# Mutating a minibinder against a RelE/ParE family toxin

The target is a type II toxin-antitoxin system toxin of the RelE/ParE family, from a Myxococcales bacterium. The site spans its N-terminal strand and the two helices that follow.

Target sequence: MASLAILDEAAEEVVAAAEYIEEEREGYGRLFLNEYGDKLTQVARFPQSGARLQRRVAGLELRAFSLKRFPYTVVVAVQEGRSVIIAVAHMSREPGYWRDRLDETSS

Starting binder, 69 residues: MALSVILEGVDSPEEIVKEARRIAEEFWGEPLPPFDVEKIDKPKVEIDGYKILTLPSYKGEPLYINLKN

Folding the sequences together gives this model.
């Protein structure tokens, strides 16, 4: 069992991605969700294993956990031992489009 | 801020609720509010046995439950 803080926007991106992928090719939405779940477990257990996206922003360490078979990256903000998923970003999106969400991680 | 949880091999509504309550208390320090059984019966996502449920919280943010079966 793994549990992790997540922004609503990121959770909605997971739902949208899974539905889109499944609609494009039956069965592939489940494969996406399997990989997403594995990334959540990785983030929960090894938050420092993600690729560092950039130097700290607003005192937050940003890490990227890219899926292997799908063009999506789980973007995580790490601070004081807490990890928050701020985006599940399709690679075609403008890099850093989620930056304004960082204000929400201080809740 | 919402919370996302992965439960593996958990299939009964009773067990789902038990785990959800435990997690809400651990991470938010709050019990779960009462909620309609529809939240479990009609998942936000259901693809090939993988489900994502959304449960309310007293924090005003949902608890996202990923049922990986």
């Amino acid at each position: 069992m793994a549990s992790l803080a997540i922004l609503d926007e990121a959770a909605e991106e997971v739902v949208a991605a899974a539905e889109y992928i499944e609609e494009e090719r039956e069965g592939y939405g489940r494969l996406f969700l399997n990989e997403y779940g594995d990334k959540l477990t990785q983030v929960a257990r090894f938050p420092q294993s993600g690729a560092r996206l950039q130097r700290r922003v607003a005192g937050l360490e940003l890490r990227a956990f890219s899926l292997k078979r799908f063009p999506y990256t789980v973007v995580v903000a790490v601070q004081e031992g807490r990890s928050v998923i701020i985006a599940v970003a399709h690679m075609s999106r403008e890099p850093g489009y989620w930056r304004d969400r960082l204000d929400e991680t201080s809740s | 801020m919402a919370l996302s949880v992965i439960l593996e091999g958990v299939d009964s509504p009773e067990e789902i609720v038990k785990e959800a309550r435990r997690i809400a208390e651990e991470f938010w320090g709050e019990p779960l509010p009462p909620f309609d059984v529809e939240k479990i019966d009609k998942p936000k996502v259901e693809i090939d046995g993988y489900k994502i449920l959304t449960l309310p919280s007293y924090k005003g943010e949902p608890l996202y439950i990923n049922l990986k079966n």

All structures and binding outcomes here are computational predictions, not measurements. Each candidate is made from, and compared with, the best design so far, called the parent.

## S4Q

Binder Ser4, in the first strand, forms a backbone hydrogen bond with target Leu4 and touches Ile6. S4Q probably makes no difference to modelled binding, and the parent stays. Glutamine reaches target Tyr36 and Leu40 and hydrogen-bonds to the tyrosine, but packing lost elsewhere may offset this.

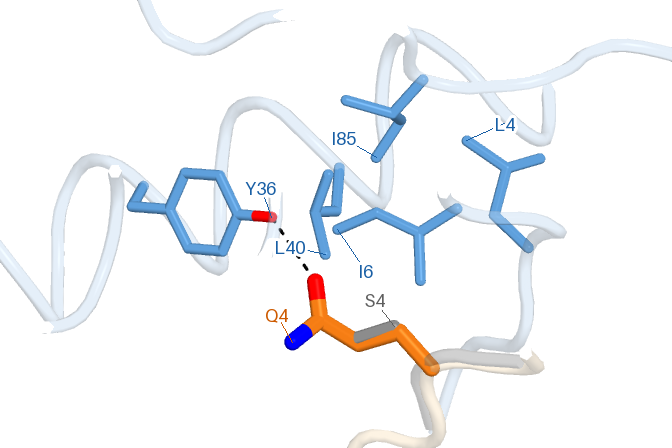
S4Q, with the old side chain gray, the new one orange, and target Leu4, Ile6, Tyr36 and Leu40 blue. In every panel, a dashed line is a polar contact in that particular model; the description keeps to bonds found in a majority of the models.

## S4V

The same serine, lying against target Leu4 and Ile6, becomes valine. The predicted association is favored over the parent's, and S4V is carried forward. Valine keeps the backbone bond and packs against target Leu4, Ile6 and Leu40, a hydrophobic patch that plausibly prefers a nonpolar neighbor.

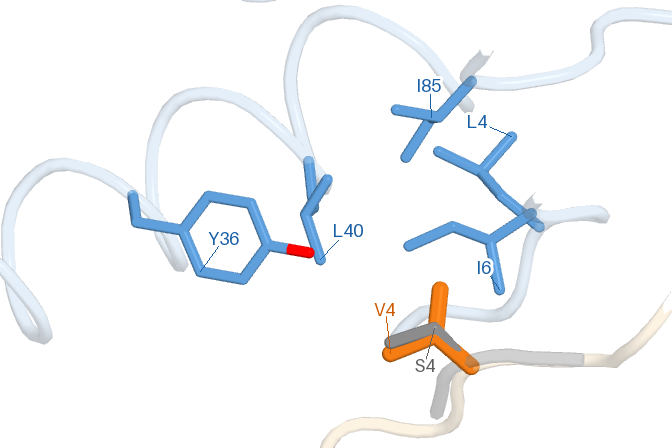
S4V beside target Leu4, Ile6 and Leu40.

## A2M, V4A, L7D and D48E

Binder Ala2 and Val4 pair with the target strand, Leu7 touches target Met1, and Asp48 bonds to target Arg30 near the like-charged Glu22. Modelled binding moves sharply downward, and the parent stays. No reliable pose emerges. A charge replacing the nonpolar Leu7 could contribute, but the mutations cannot be separated.

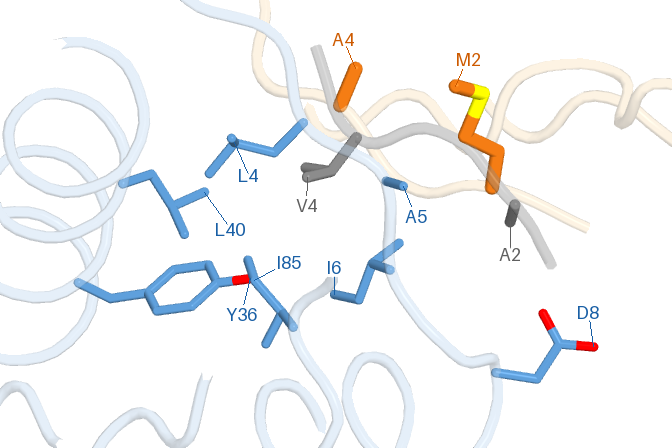
V4A and A2M, overlaid on the parent's pose, near target Leu4, Ala5 and Ile6.

## I23E

Binder Ile23, in the helix, packs against target Met1. Given I23E, the binder is expected to bind far worse, so the mutation is dropped. The complex can no longer be placed with confidence. A carboxylate probably suits neither the methionine nor the binder's own helix packing.

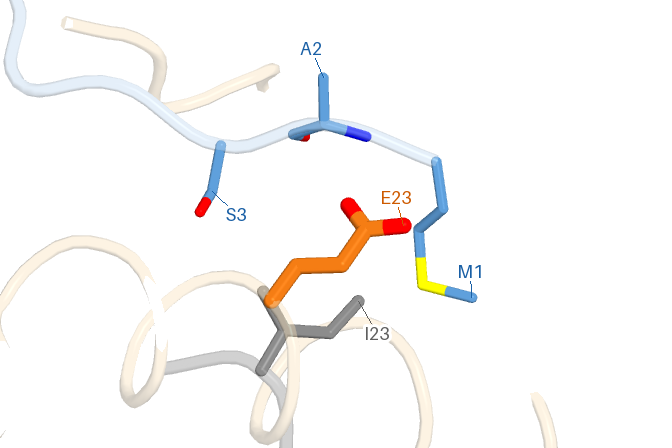
I23E, overlaid on the parent's pose, near target Met1, Ala2 and Ser3.

## L3V, I23M, K44D and Y50N

Binder Leu3 rests on target Ser3 and Leu4, Ile23 on Met1, and Tyr50 on Arg30 and Leu33, while Lys44 grazes Val15 and Glu19. Predicted binding is severely impaired, and the parent stays. The pose shifts: binder Met23 still reaches target Met1, but Val3, Asp44 and Asn50 make only marginal contact. Shortening several side chains together may leave the interface underfilled.

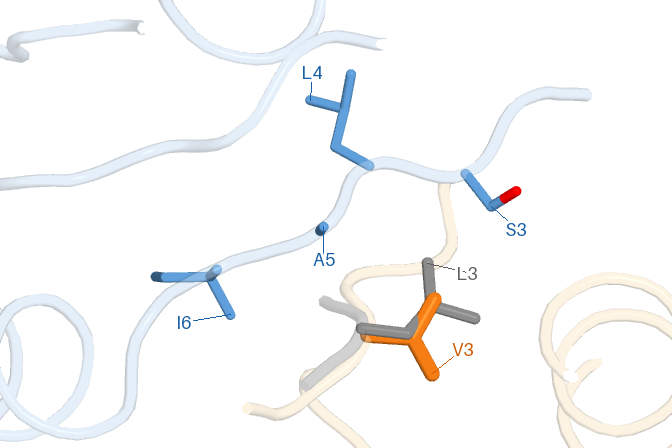
L3V beside target Ser3, Leu4 and Ile6.

## V4L

Binder Val4 packs against target Leu4, Ile6 and Leu40. V4L is predicted to impair binding and is not kept. Leucine retains the backbone bond but loses packing with target Leu4, and binder Leu3 also loses its hold on the strand. The larger side chain may fit less snugly between the paired strands and the helix.

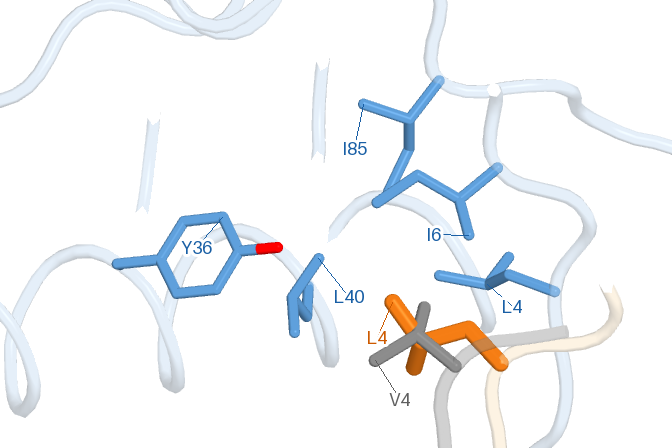
V4L among target Leu4, Ile6 and Leu40.

## I47K

Binder Ile47, in the second strand, nestles among target Ala18, Glu22, Gly29, Arg30 and Leu33. With I47K, the computed association is strongly disfavored, and the parent stays. Lysine loses target Ala18 and Gly29 and forms no salt bridge with Glu22. This recess appears to need nonpolar filling despite its charged rim.

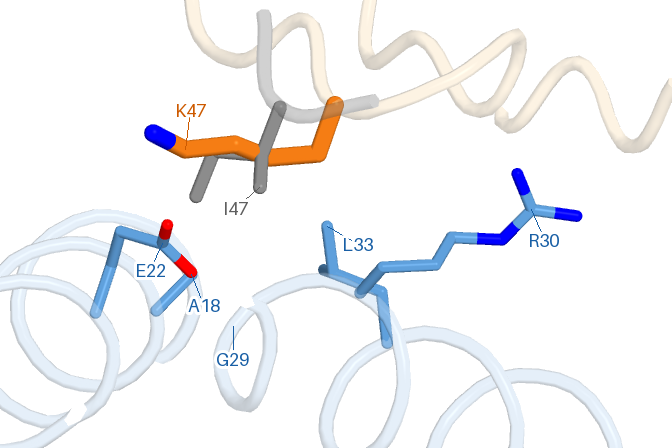
I47K among target Ala18, Glu22, Gly29, Arg30 and Leu33.

## V4A and V5I

Binder Val4 sits on the target's Leu4, Ile6 and Leu40 patch, whereas Val5 only brushes Ala2 and Ser3. Per the model, binding moves upward, and this candidate becomes the parent. Binder Ala4 keeps the backbone bond and still touches target Ile6 and Leu40, while Ile5 remains peripheral. The contacts do not explain the gain, and neither mutation can be credited alone.

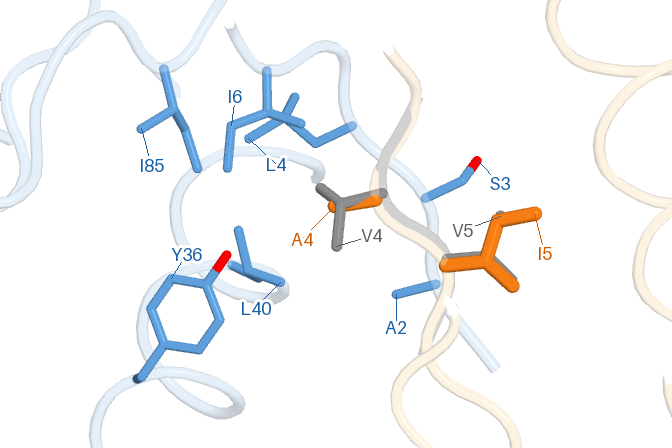
V4A and V5I near target Ala2, Ser3, Leu4, Ile6 and Leu40.

## I40L, P62S, Y64W and N66F

Binder Ile40 makes no lasting contact. In the fourth strand, Pro62 grazes target Asp8, Tyr64 hydrogen-bonds to Asp8 and touches Ala11, and Asn66 brushes Tyr36. With these mutations the binder is predicted to bind better, and all four are carried forward.

Binder Trp64 keeps its predecessor's contacts and adds target Glu12, while Phe66 covers Leu33, Tyr36 and Gly37. Binder Leu40 and Ser62 remain marginal, and Tyr50 gains a hydrogen bond to target Asn34. Broader aromatic coverage of the helices is a plausible cause, though this candidate isolates nothing.

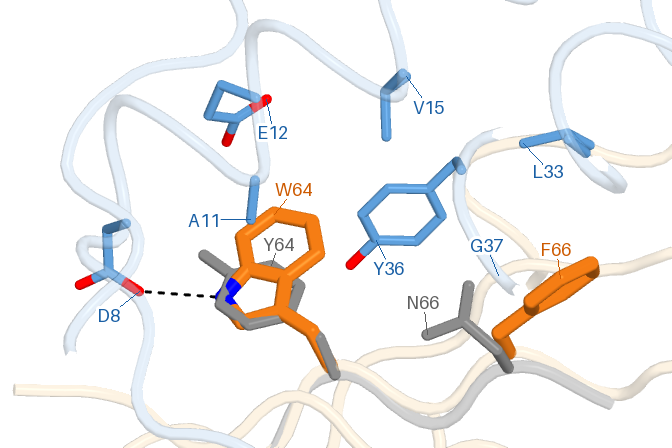
Y64W and N66F against target Asp8, Ala11, Glu12, Leu33, Tyr36 and Gly37.

## A4R, E19D, I23V and I47L

Binder Ala4 lies against target Leu4 and Ile6, Glu19 grazes Met1, Ile23 packs on it, and Ile47 fills the recess by Ala18 and Gly29. Predicted binding is heavily impaired, and the parent stays. No dependable pose results. A large, charged arginine on the hydrophobic patch is one suspect, but the other mutations may share the cost.

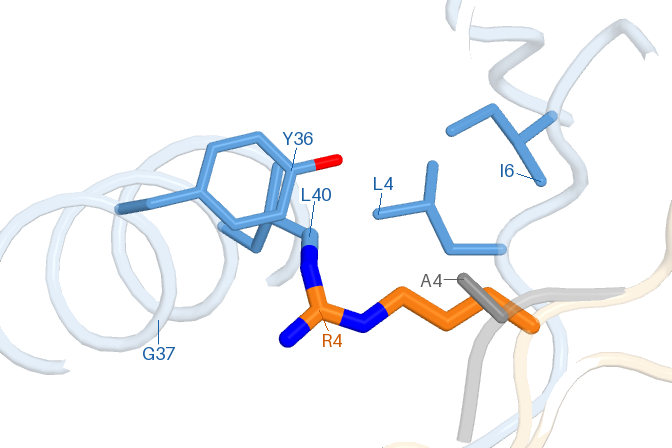
A4R near target Leu4, Ile6, Tyr36 and Leu40.

## M1F, A4S, F27M and Y50F

Binder Met1 touches target Ala5, Val84 and Thr105. Binder Ala4 and Phe27 lie along the target strand, and Tyr50 hydrogen-bonds to target Asn34. These mutations are expected to impair binding greatly and are discarded. Binder Phe1 trades target Thr105 for Leu7, Ser4 keeps alanine's contacts, Met27 largely leaves the strand, and Phe50 still packs but lacks the hydrogen-bonding hydroxyl. Several losses may add up.

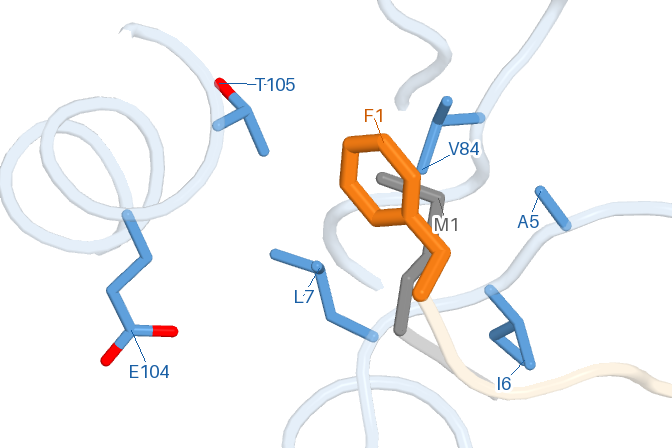
M1F near target Ala5, Leu7, Val84 and Thr105.

## I47V and F66V

Binder Ile47 contacts target Ala18, Glu22, Gly29 and Arg30, and Phe66 covers Leu33, Tyr36 and Gly37. The candidate's predicted association is on par with that of the parent, which is retained. Binder Val47 keeps target Glu22 and Gly29, and Val66 keeps Leu33 and Tyr36. Both positions seem to tolerate a smaller side chain that remains nonpolar.

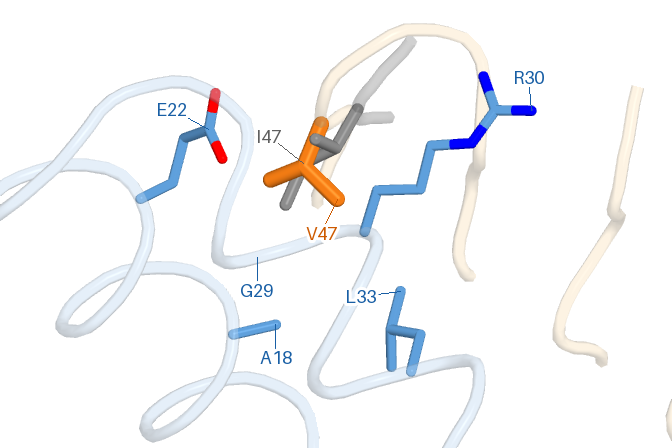
I47V near target Ala18, Glu22, Gly29 and Arg30.

## L3A and V10M

Binder Leu3 packs against target Ser3 and Leu4, while Val10, in a loop, has no persistent contact. Modelled binding moves steeply downward, and the parent stays. Binder Ala3 scarcely reaches the strand, Met10 stays off the target, and Ile23 loses target Met1. Removing leucine's bulk is the likelier cause, although Met10 could disturb the binder's fold.

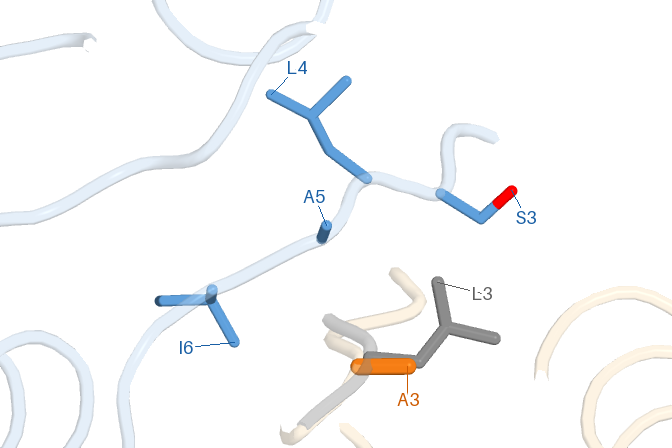
L3A beside target Ser3, Leu4 and Ile6.

## A2I, I5M, I23W and W64V

Binder Ala2 pairs with target Ile6, Ile5 brushes Ala2 and Ser3, Ile23 touches Met1, and Trp64 meets Asp8, Ala11 and Glu12. With these mutations the binder is expected to bind much worse, so none is kept. The pose becomes uncertain. Crowding around the paired strands and removal of the indole are both possible causes.

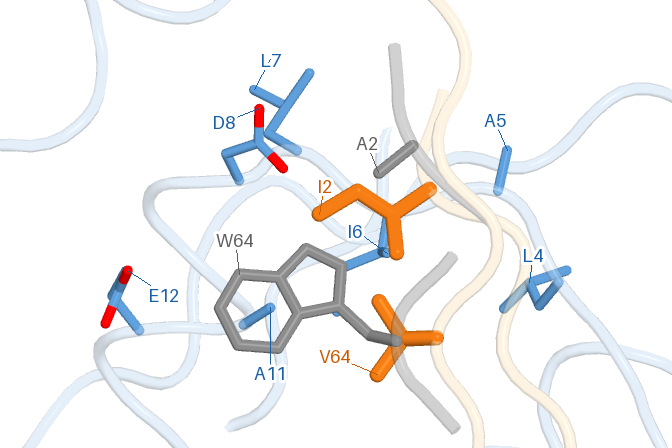
A2I and W64V, overlaid on the parent's pose, near target Ile6, Asp8, Ala11 and Glu12.

## W64Y

Binder Trp64 hydrogen-bonds to target Asp8 and packs against Ala11 and Glu12. Predicted binding of the W64Y variant is impaired, and tryptophan stays. Tyrosine hydrogen-bonds to both acidic residues but no longer packs against Glu12. The broader indole surface seems to be worth more than an added hydrogen bond.

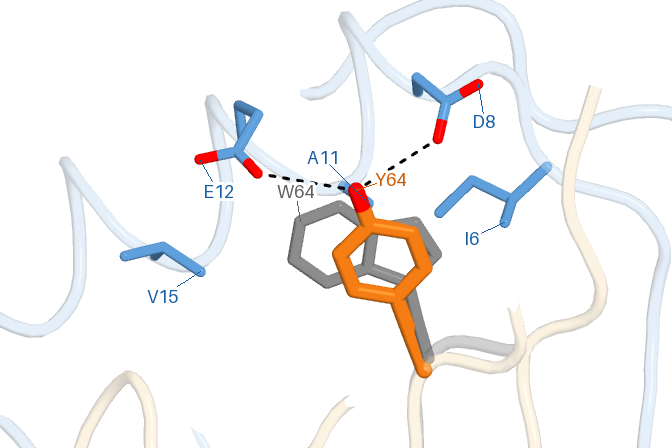
W64Y beside target Asp8, Ala11 and Glu12.

## A4S

Binder Ala4 bonds to the backbone of target Leu4 and touches Ile6. A4S is predicted to impair binding severely and is dropped. Serine keeps both contacts, but binder Ile6 loses target Gly37 and binder Phe27 loses target Leu4. A hydroxyl is plausibly costly to bury on this patch, which may also account for much of the earlier loss when A4S accompanied M1F, F27M and Y50F.

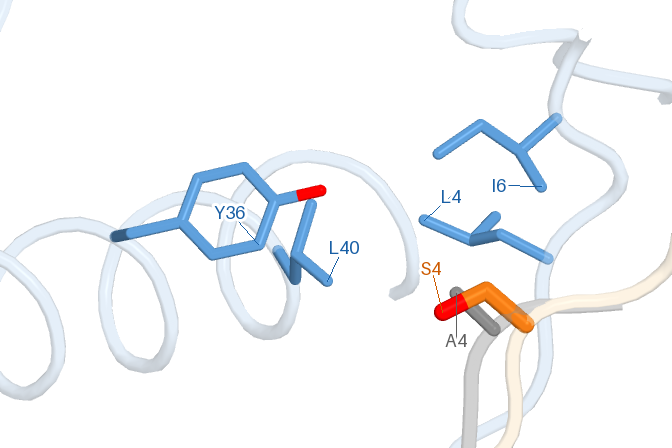
A4S near target Leu4, Ile6, Tyr36 and Leu40.

## The resulting design

The best design overall is the candidate made with I40L, P62S, Y64W and N66F. It also carries S4A (by way of valine) and V5I. Its interface is modelled with confidence, and it is predicted to bind far better than the starting binder.

Final sequence: MALAIILEGVDSPEEIVKEARRIAEEFWGEPLPPFDVEKLDKPKVEIDGYKILTLPSYKGESLWIFLKN

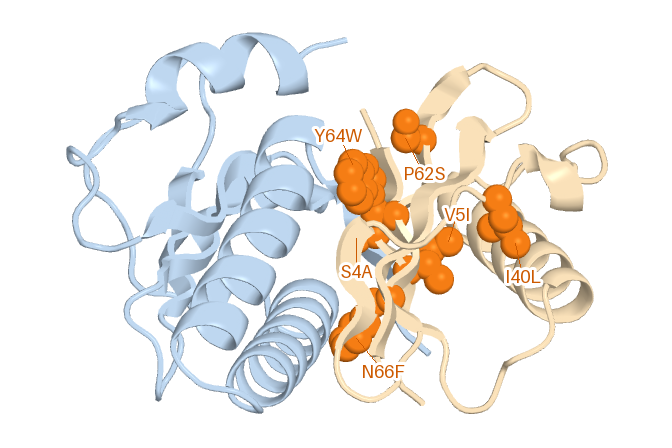
The final complex, with the target pale blue, the binder pale orange, and side chains that differ from the start as orange spheres.

## What this target wants from a binder

The predictions favor a binder strand paired with the target's N-terminal strand through backbone hydrogen bonds at binder positions 2, 4 and 6. Position 4 does best with a small nonpolar side chain, alanine or valine. Serine fares worse than either, glutamine only matches serine, and leucine falls short of valine. Binder Leu3, Ile23 and Phe27 pack around the target strand and appear worth keeping, although the evidence for positions 3 and 27 comes only from combined mutations.

On the target helices, the predictions favor a compact hydrophobic residue at binder position 47, isoleucine or valine, and tryptophan over tyrosine at 64. Phenylalanine or valine serves at 66, and Tyr50 supplies packing and a hydrogen bond to target Asn34, though neither position is tested alone. The clearest things to avoid are a hydroxyl at position 4 and charges such as glutamate at 23 or lysine at 47, even when an opposite charge lies nearby on the target.